Mutations in a nanobody against a three-helix bundle protein

The target is a three-helix bundle dimerization domain-containing protein from the Terrabacteria group: MTAESTASNHVLMPSSDEIRRLEELPDRLAQRFPAISTWTITTIVHEVHHGFDGRPVREFVPLLVERVAARQLVSAVR

The starting binder is a 121-residue nanobody: QWQLVESGGGLVQAGGSLRLSCTASGFTVSDEIMAWYRQTAGNEREWVAFISDEGTIRYAKSVKGRFTISRDNAKNTVYLQMNSLKPEDTAVYYCATVELNEATLDSTLYWGQGTPVTVSS

In silico complex, binder last:
């Protein structure tokens, strides 16, 4: 199996789809983690998202951010 | 090694239905993000749908309401049910997943070989 990366030709503007998907994340995560403040959840999502800055594979970024953020939040309640 | 094998493509008349399958080996489909993409001649691969390890499902606007993604964990397989097919759905359909190193955030995409779908008018 061959691994490869594909980047969008519209690098001049952020993807509206990526932004929209990321804007929905804090509310979804807050439902799963009611003991953690919305400010903390939003901060974690934002920090995780910045970890993907400049990476060429953008199609999965919102889902990867959700996965990483959720796992960090699980660790925070333990 | 992680591998993906698609099947189920073929020729169908407009308005018809097909179900695509993607069987994985080397990993468990319920632990990973699984996606369908499609590609027409001369164009880049276009995202169609995904299902996350947590069960979140999303569709591209062009297929929402007509396509359904699902998985069968016992068979380690992801499906794309395609209803109300249109000639513009003609493409090679690819199953994809991403392997993420959570410490570094490095990611690797894995693709299947593709299964061609032709929708005739």

The site centers on the target's helical residues Phe52, Phe60, Leu63 and Leu64, a hydrophobic patch bordered by Arg55, Glu59, Arg67 and Arg71. All structures and binding effects here are computed and would need experiments to confirm them. Numbering is sequential along each chain and follows no antibody scheme. Every mutation is made in the incumbent, the best binder so far, and judged against it.

1. L100Q changes a CDR3 leucine that rests on the target's Phe52 and Leu64. Is the mutant predicted to bind more strongly than the start, or more weakly? More strongly, and it becomes the incumbent. Gln100 keeps only the Leu64 contact, and the binder's Glu32 and Glu54 lose their salt bridges. The gain may arise elsewhere, as the binder's Tyr37 and Trp47 form new contacts with target Glu59, and its Phe50 reaches target Phe60.

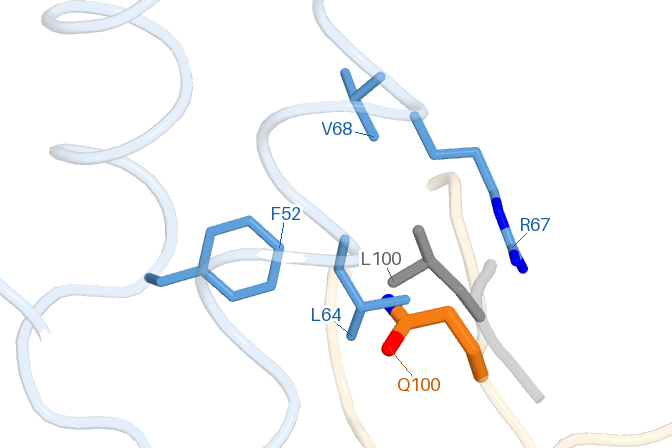
L100Q, with the old side chain in gray, the new in orange, and target Phe52, Leu64, Arg67 and Val68 in blue. Dashes in these pictures mark polar contacts in a single prediction; the text counts only contacts that most of the models share.

2. I33W replaces a CDR1 isoleucine lying against target Phe60 and Leu63. Does it cost any predicted binding? Yes, a great deal. The mutant cannot be placed reliably on the target, perhaps because the indole ring is too bulky here.

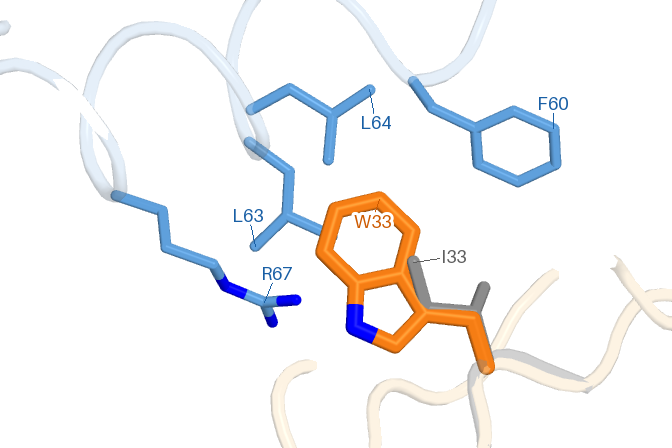
I33W, overlaid on the incumbent's pose, with target Phe60, Leu63, Leu64 and Arg67.

3. T56K alters a CDR2 threonine that grazes target Leu63, and L105Q a CDR3 leucine touching target Gly51, Phe52 and Arg55. Does the pair enhance predicted binding? No, it sharply reduces it, leaving no dependable pose. Either the added charge or the loss of hydrophobic packing could be responsible.

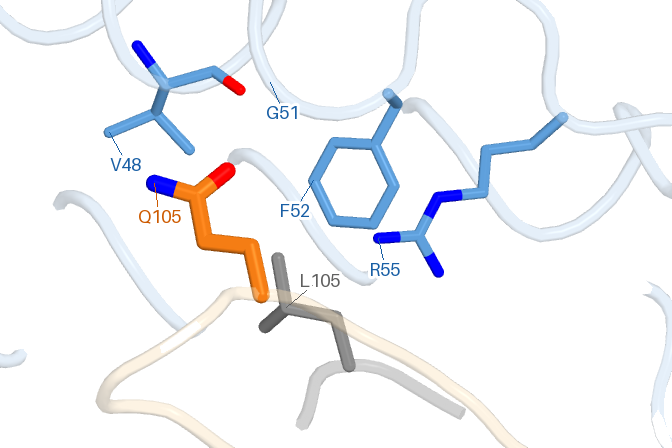
L105Q beside target Val48, Gly51, Phe52 and Arg55.

4. S52M and S107G replace serines that contact target Leu63 and Val57, respectively. Are they expected to hurt or help binding? They hurt badly, and the complex becomes uncertain. Methionine may crowd CDR2 or glycine may loosen CDR3, but the effects cannot be separated.

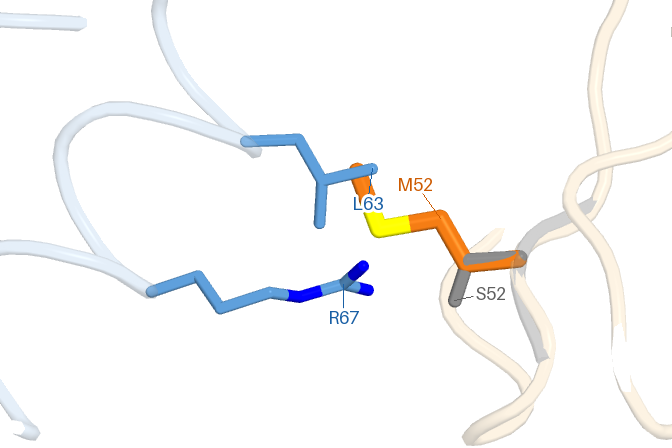
S52M, overlaid on the incumbent's pose, with target Leu63 and Arg67.

5. I33T puts a smaller, more polar residue where isoleucine meets target Phe60 and Leu63. How does predicted affinity change? It holds about steady, and the incumbent stays. Thr33 keeps Phe60 but gives up Leu63, suggesting that a compact, branched side chain is enough.

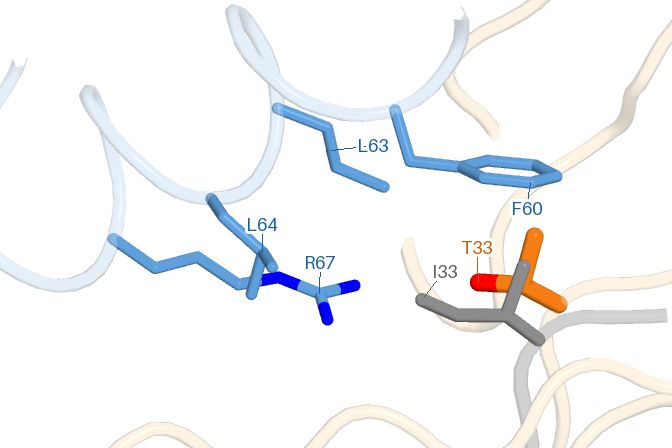
I33T with target Phe60, Leu63, Leu64 and Arg67.

6. F50I removes a CDR2 ring seated on target Phe60 and Leu63. Is the modelled binding stronger or weaker? Far weaker, with no trustworthy pose. Isoleucine is also hydrophobic, so the ring's flat shape and reach probably matter.

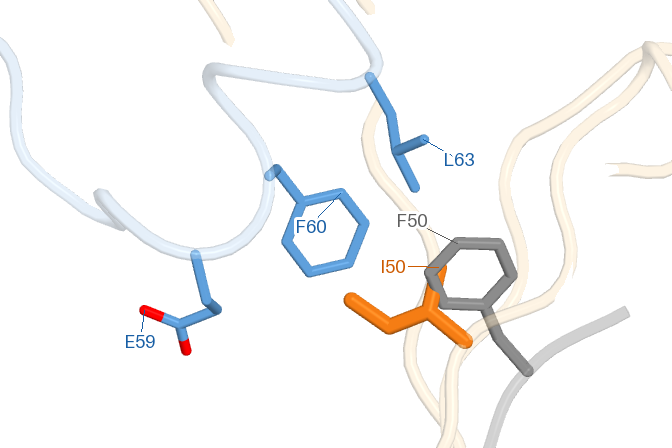
F50I beside target Glu59, Phe60 and Leu63.

7. D53E lengthens a CDR2 aspartate that forms a salt bridge with target Arg67. Is there a predicted cost to binding? Yes, binding weakens. Glu53 pairs with both Arg67 and Arg71 of the target, but the binder shifts. Its Phe50 leaves target Phe60 and its Trp47 leaves target Glu59, losses that may outweigh the extra bridge.

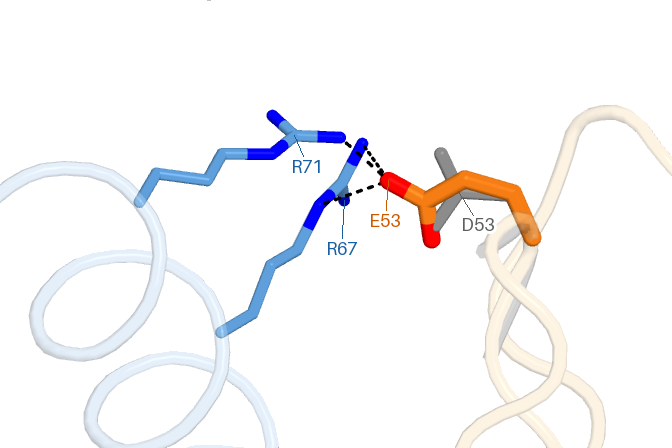
D53E, with the old binder overlaid on the new pose, beside target Arg67 and Arg71.

8. V98L enlarges a CDR3 valine touching target Phe60. Does it enhance predicted binding? Yes, and this mutant becomes the incumbent. Leu98 has the same partner, so its extra carbon plausibly fills the space beside the ring more snugly.

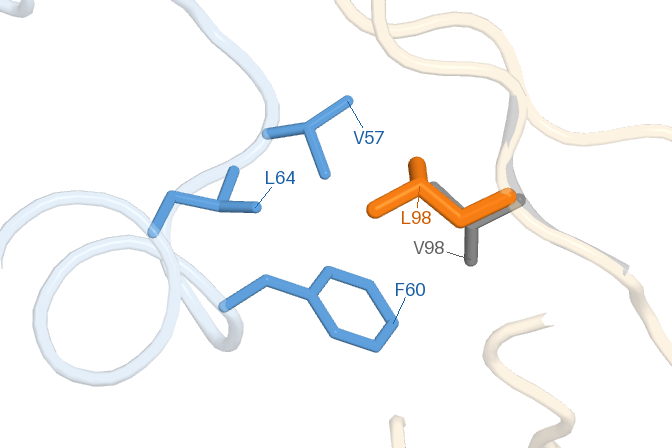
V98L with target Val57, Phe60 and Leu64.

9. T56V swaps a hydroxyl for a methyl on a threonine now resting against target Leu63. Does it hurt or help computed binding? Neither, so threonine stays. Val56 makes the same contact, suggesting that the hydroxyl contributes little.

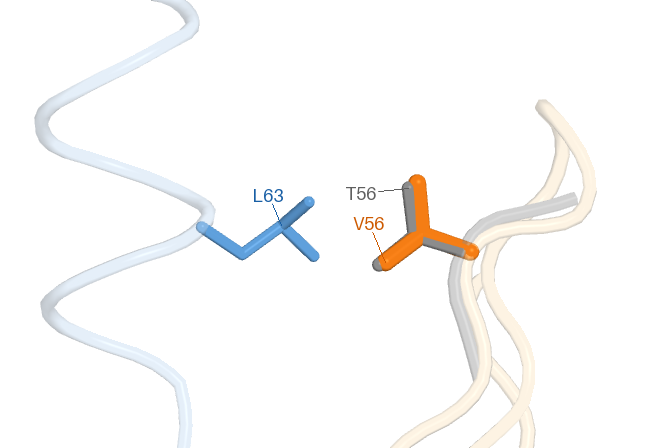
T56V beside target Leu63.

10. I33W and L105D change the isoleucine on target Phe60 and Leu63 and the leucine on target Gly51 and Phe52. What happens to predicted affinity? It falls steeply, and no reliable complex emerges. I33W was already damaging alone, so any further penalty for placing aspartate against a hydrophobic surface is unknown.

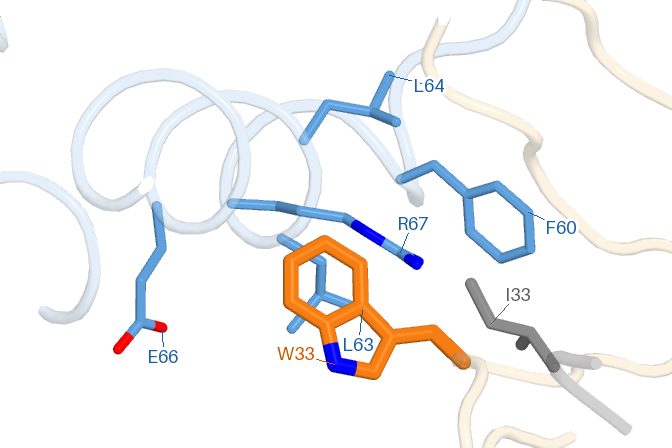
I33W with target Phe60, Leu63, Leu64, Glu66 and Arg67.

11. R58K replaces a CDR2 arginine that lies against target Arg21 despite their like charges. Should we expect a stronger binder or a weaker one? The prediction is a much weaker one. Lys58 keeps both the contact and the charge, while the binder's Thr56 leaves target Leu63 and its Leu98 gains target Leu64. These small changes do not explain so large a drop.

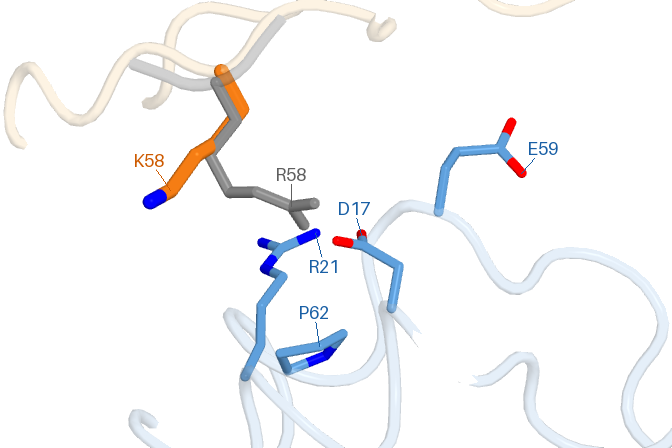
R58K among target Asp17, Arg21, Glu59 and Pro62.

12. S107R puts arginine where a CDR3 serine just brushes target Val57 and Leu64. Does predicted binding suffer? Yes, severely, and the binder has no convincing placement. A long, charged side chain probably fits poorly beside these hydrophobic residues.

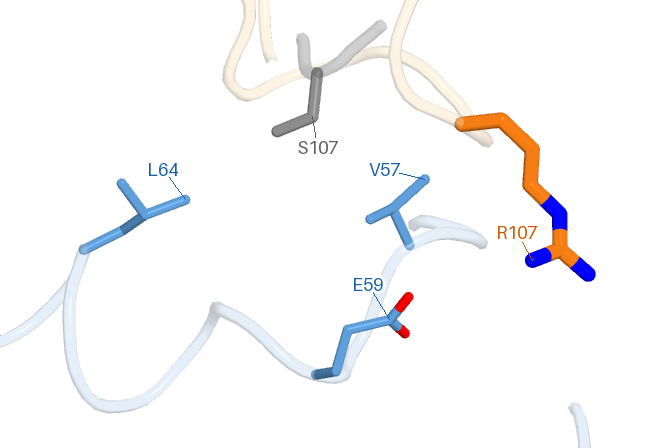
S107R, overlaid on the incumbent's pose, with target Val57, Glu59 and Leu64.

13. D53E and S107V alter the aspartate paired with target Arg67 and the serine skimming target Val57 and Leu64. Do they enhance modelled binding? No, they greatly reduce it. Both positions keep their partners, but the binder moves and loses packing at target Glu59, Phe60 and Leu63. D53E also shifted the pose alone, though valine may share the blame.

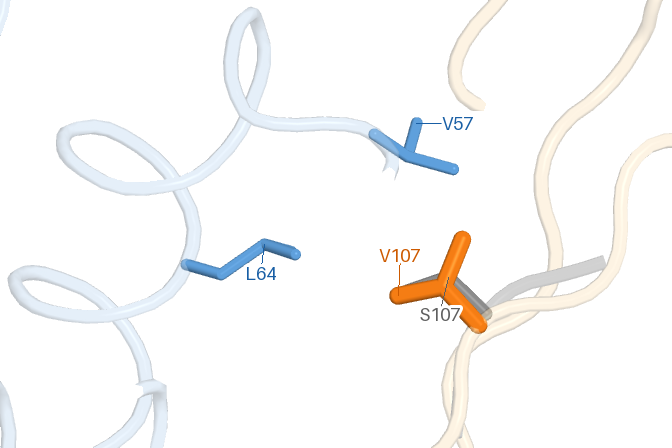
S107V beside target Val57 and Leu64.

14. F50W enlarges the ring that covers target Phe60 and Leu63. Does it hurt or help predicted binding? It hurts greatly, leaving the pose uncertain. With isoleucine also disfavored, this spot seems to need phenylalanine's particular size and shape.

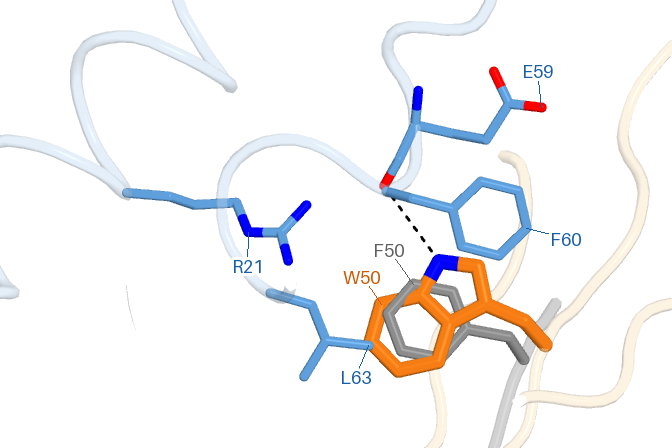
F50W with target Arg21, Glu59, Phe60 and Leu63.

15. D106T neutralizes a CDR3 aspartate that forms a salt bridge with target Arg55. How does predicted affinity respond? It falls. Thr106 hardly reaches that arginine, so the missing charge pair is the likely cause.

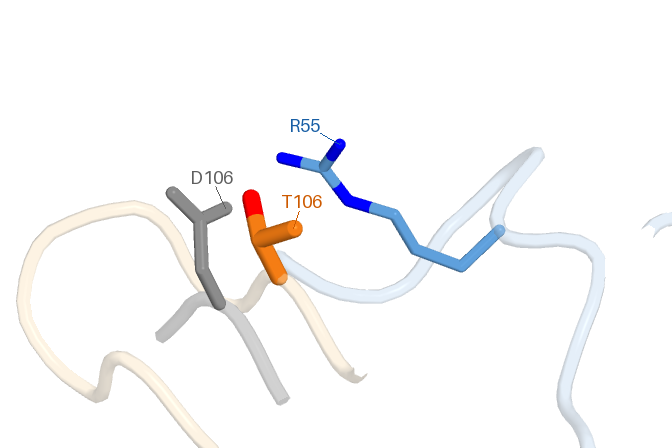
D106T beside target Arg55.

16. D53P substitutes proline for the aspartate paired with target Arg67. Is the predicted binding stronger or weaker? Much weaker. Pro53 makes only glancing contact, and the loss probably reflects a salt bridge that nothing replaces.

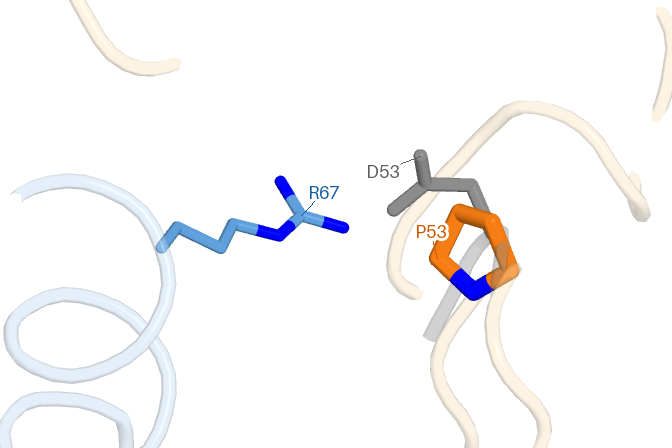
D53P beside target Arg67.

17. R58H exchanges the arginine lying against target Arg21 for histidine. Is any computed binding lost? No, it holds about level, and the incumbent stays. His58 keeps the packing and hydrogen-bonds to target Asp17 and Arg21. Histidine and arginine both offer a flat, hydrogen-bonding group, which may be what lysine lacks.

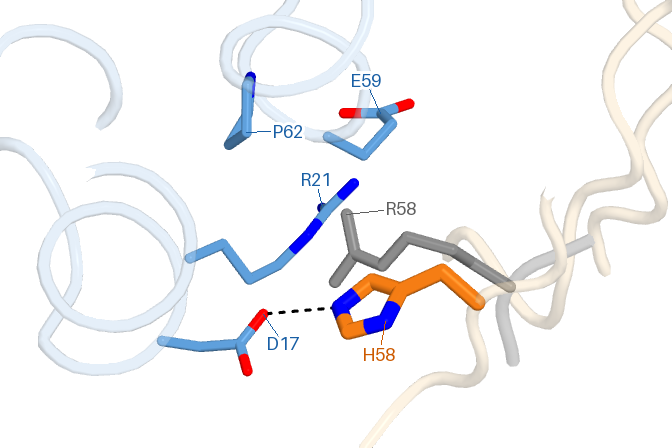
R58H among target Asp17, Arg21, Glu59 and Pro62.

18. D53P and Q100F replace the aspartate bridging to target Arg67 and the glutamine touching target Leu64. Do they enhance predicted binding? Yes, and both are carried forward. Phe100 spans target Phe52, Leu64 and Val68, and the binder's Leu98 also reaches Leu64. Pro53 scarcely meets target Arg67, but the binder's Glu54 takes over the salt bridge. Since D53P alone is very damaging, Q100F accounts for the recovery, probably through broader hydrophobic packing. Whether proline adds anything is untested.

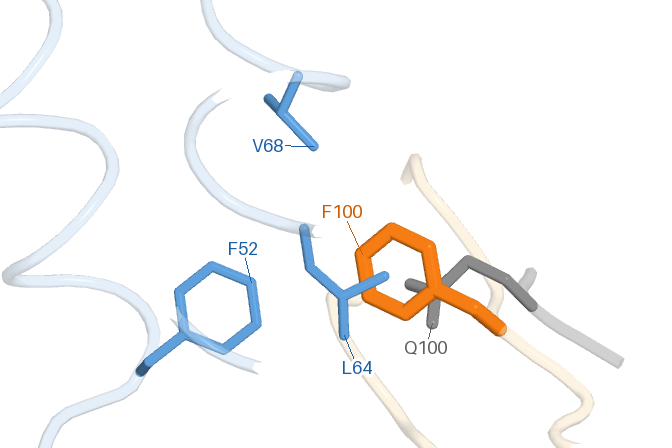
Q100F with target Phe52, Leu64 and Val68.

This last mutant is the best overall. It differs from the start by D53P, V98L and L100F, has a confidently modelled interface, and is predicted to bind far better.

Its sequence is: QWQLVESGGGLVQAGGSLRLSCTASGFTVSDEIMAWYRQTAGNEREWVAFISPEGTIRYAKSVKGRFTISRDNAKNTVYLQMNSLKPEDTAVYYCATLEFNEATLDSTLYWGQGTPVTVSS

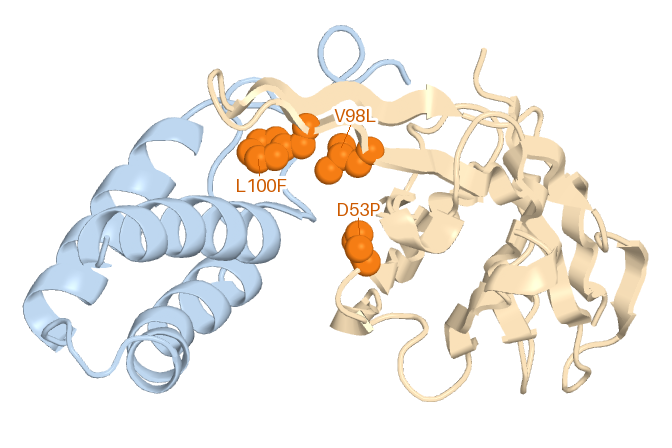
The final complex, with the target pale blue, the binder pale orange, and side chains that differ from the start as orange spheres.

The predictions favor a binder that covers the target's hydrophobic patch with closely fitted side chains. On the binder, that means Phe50 and a compact residue at 33, leucine at 98 and phenylalanine at 100. Its Leu105 and Leu109 extend the cover, though neither is tested alone.

Around the patch, the predictions favor acidic partners for the target's arginines: binder Asp106 for Arg55, and binder Asp53 or Glu54 for Arg67. Binder position 58 accepts arginine or histidine, and 56 accepts threonine or valine. The binder substitutions to avoid are tryptophan at 33 or 50, isoleucine at 50, glutamate at 53, lysine at 58 and arginine at 107. An extra salt bridge appears to be a poor trade when it disturbs the central packing.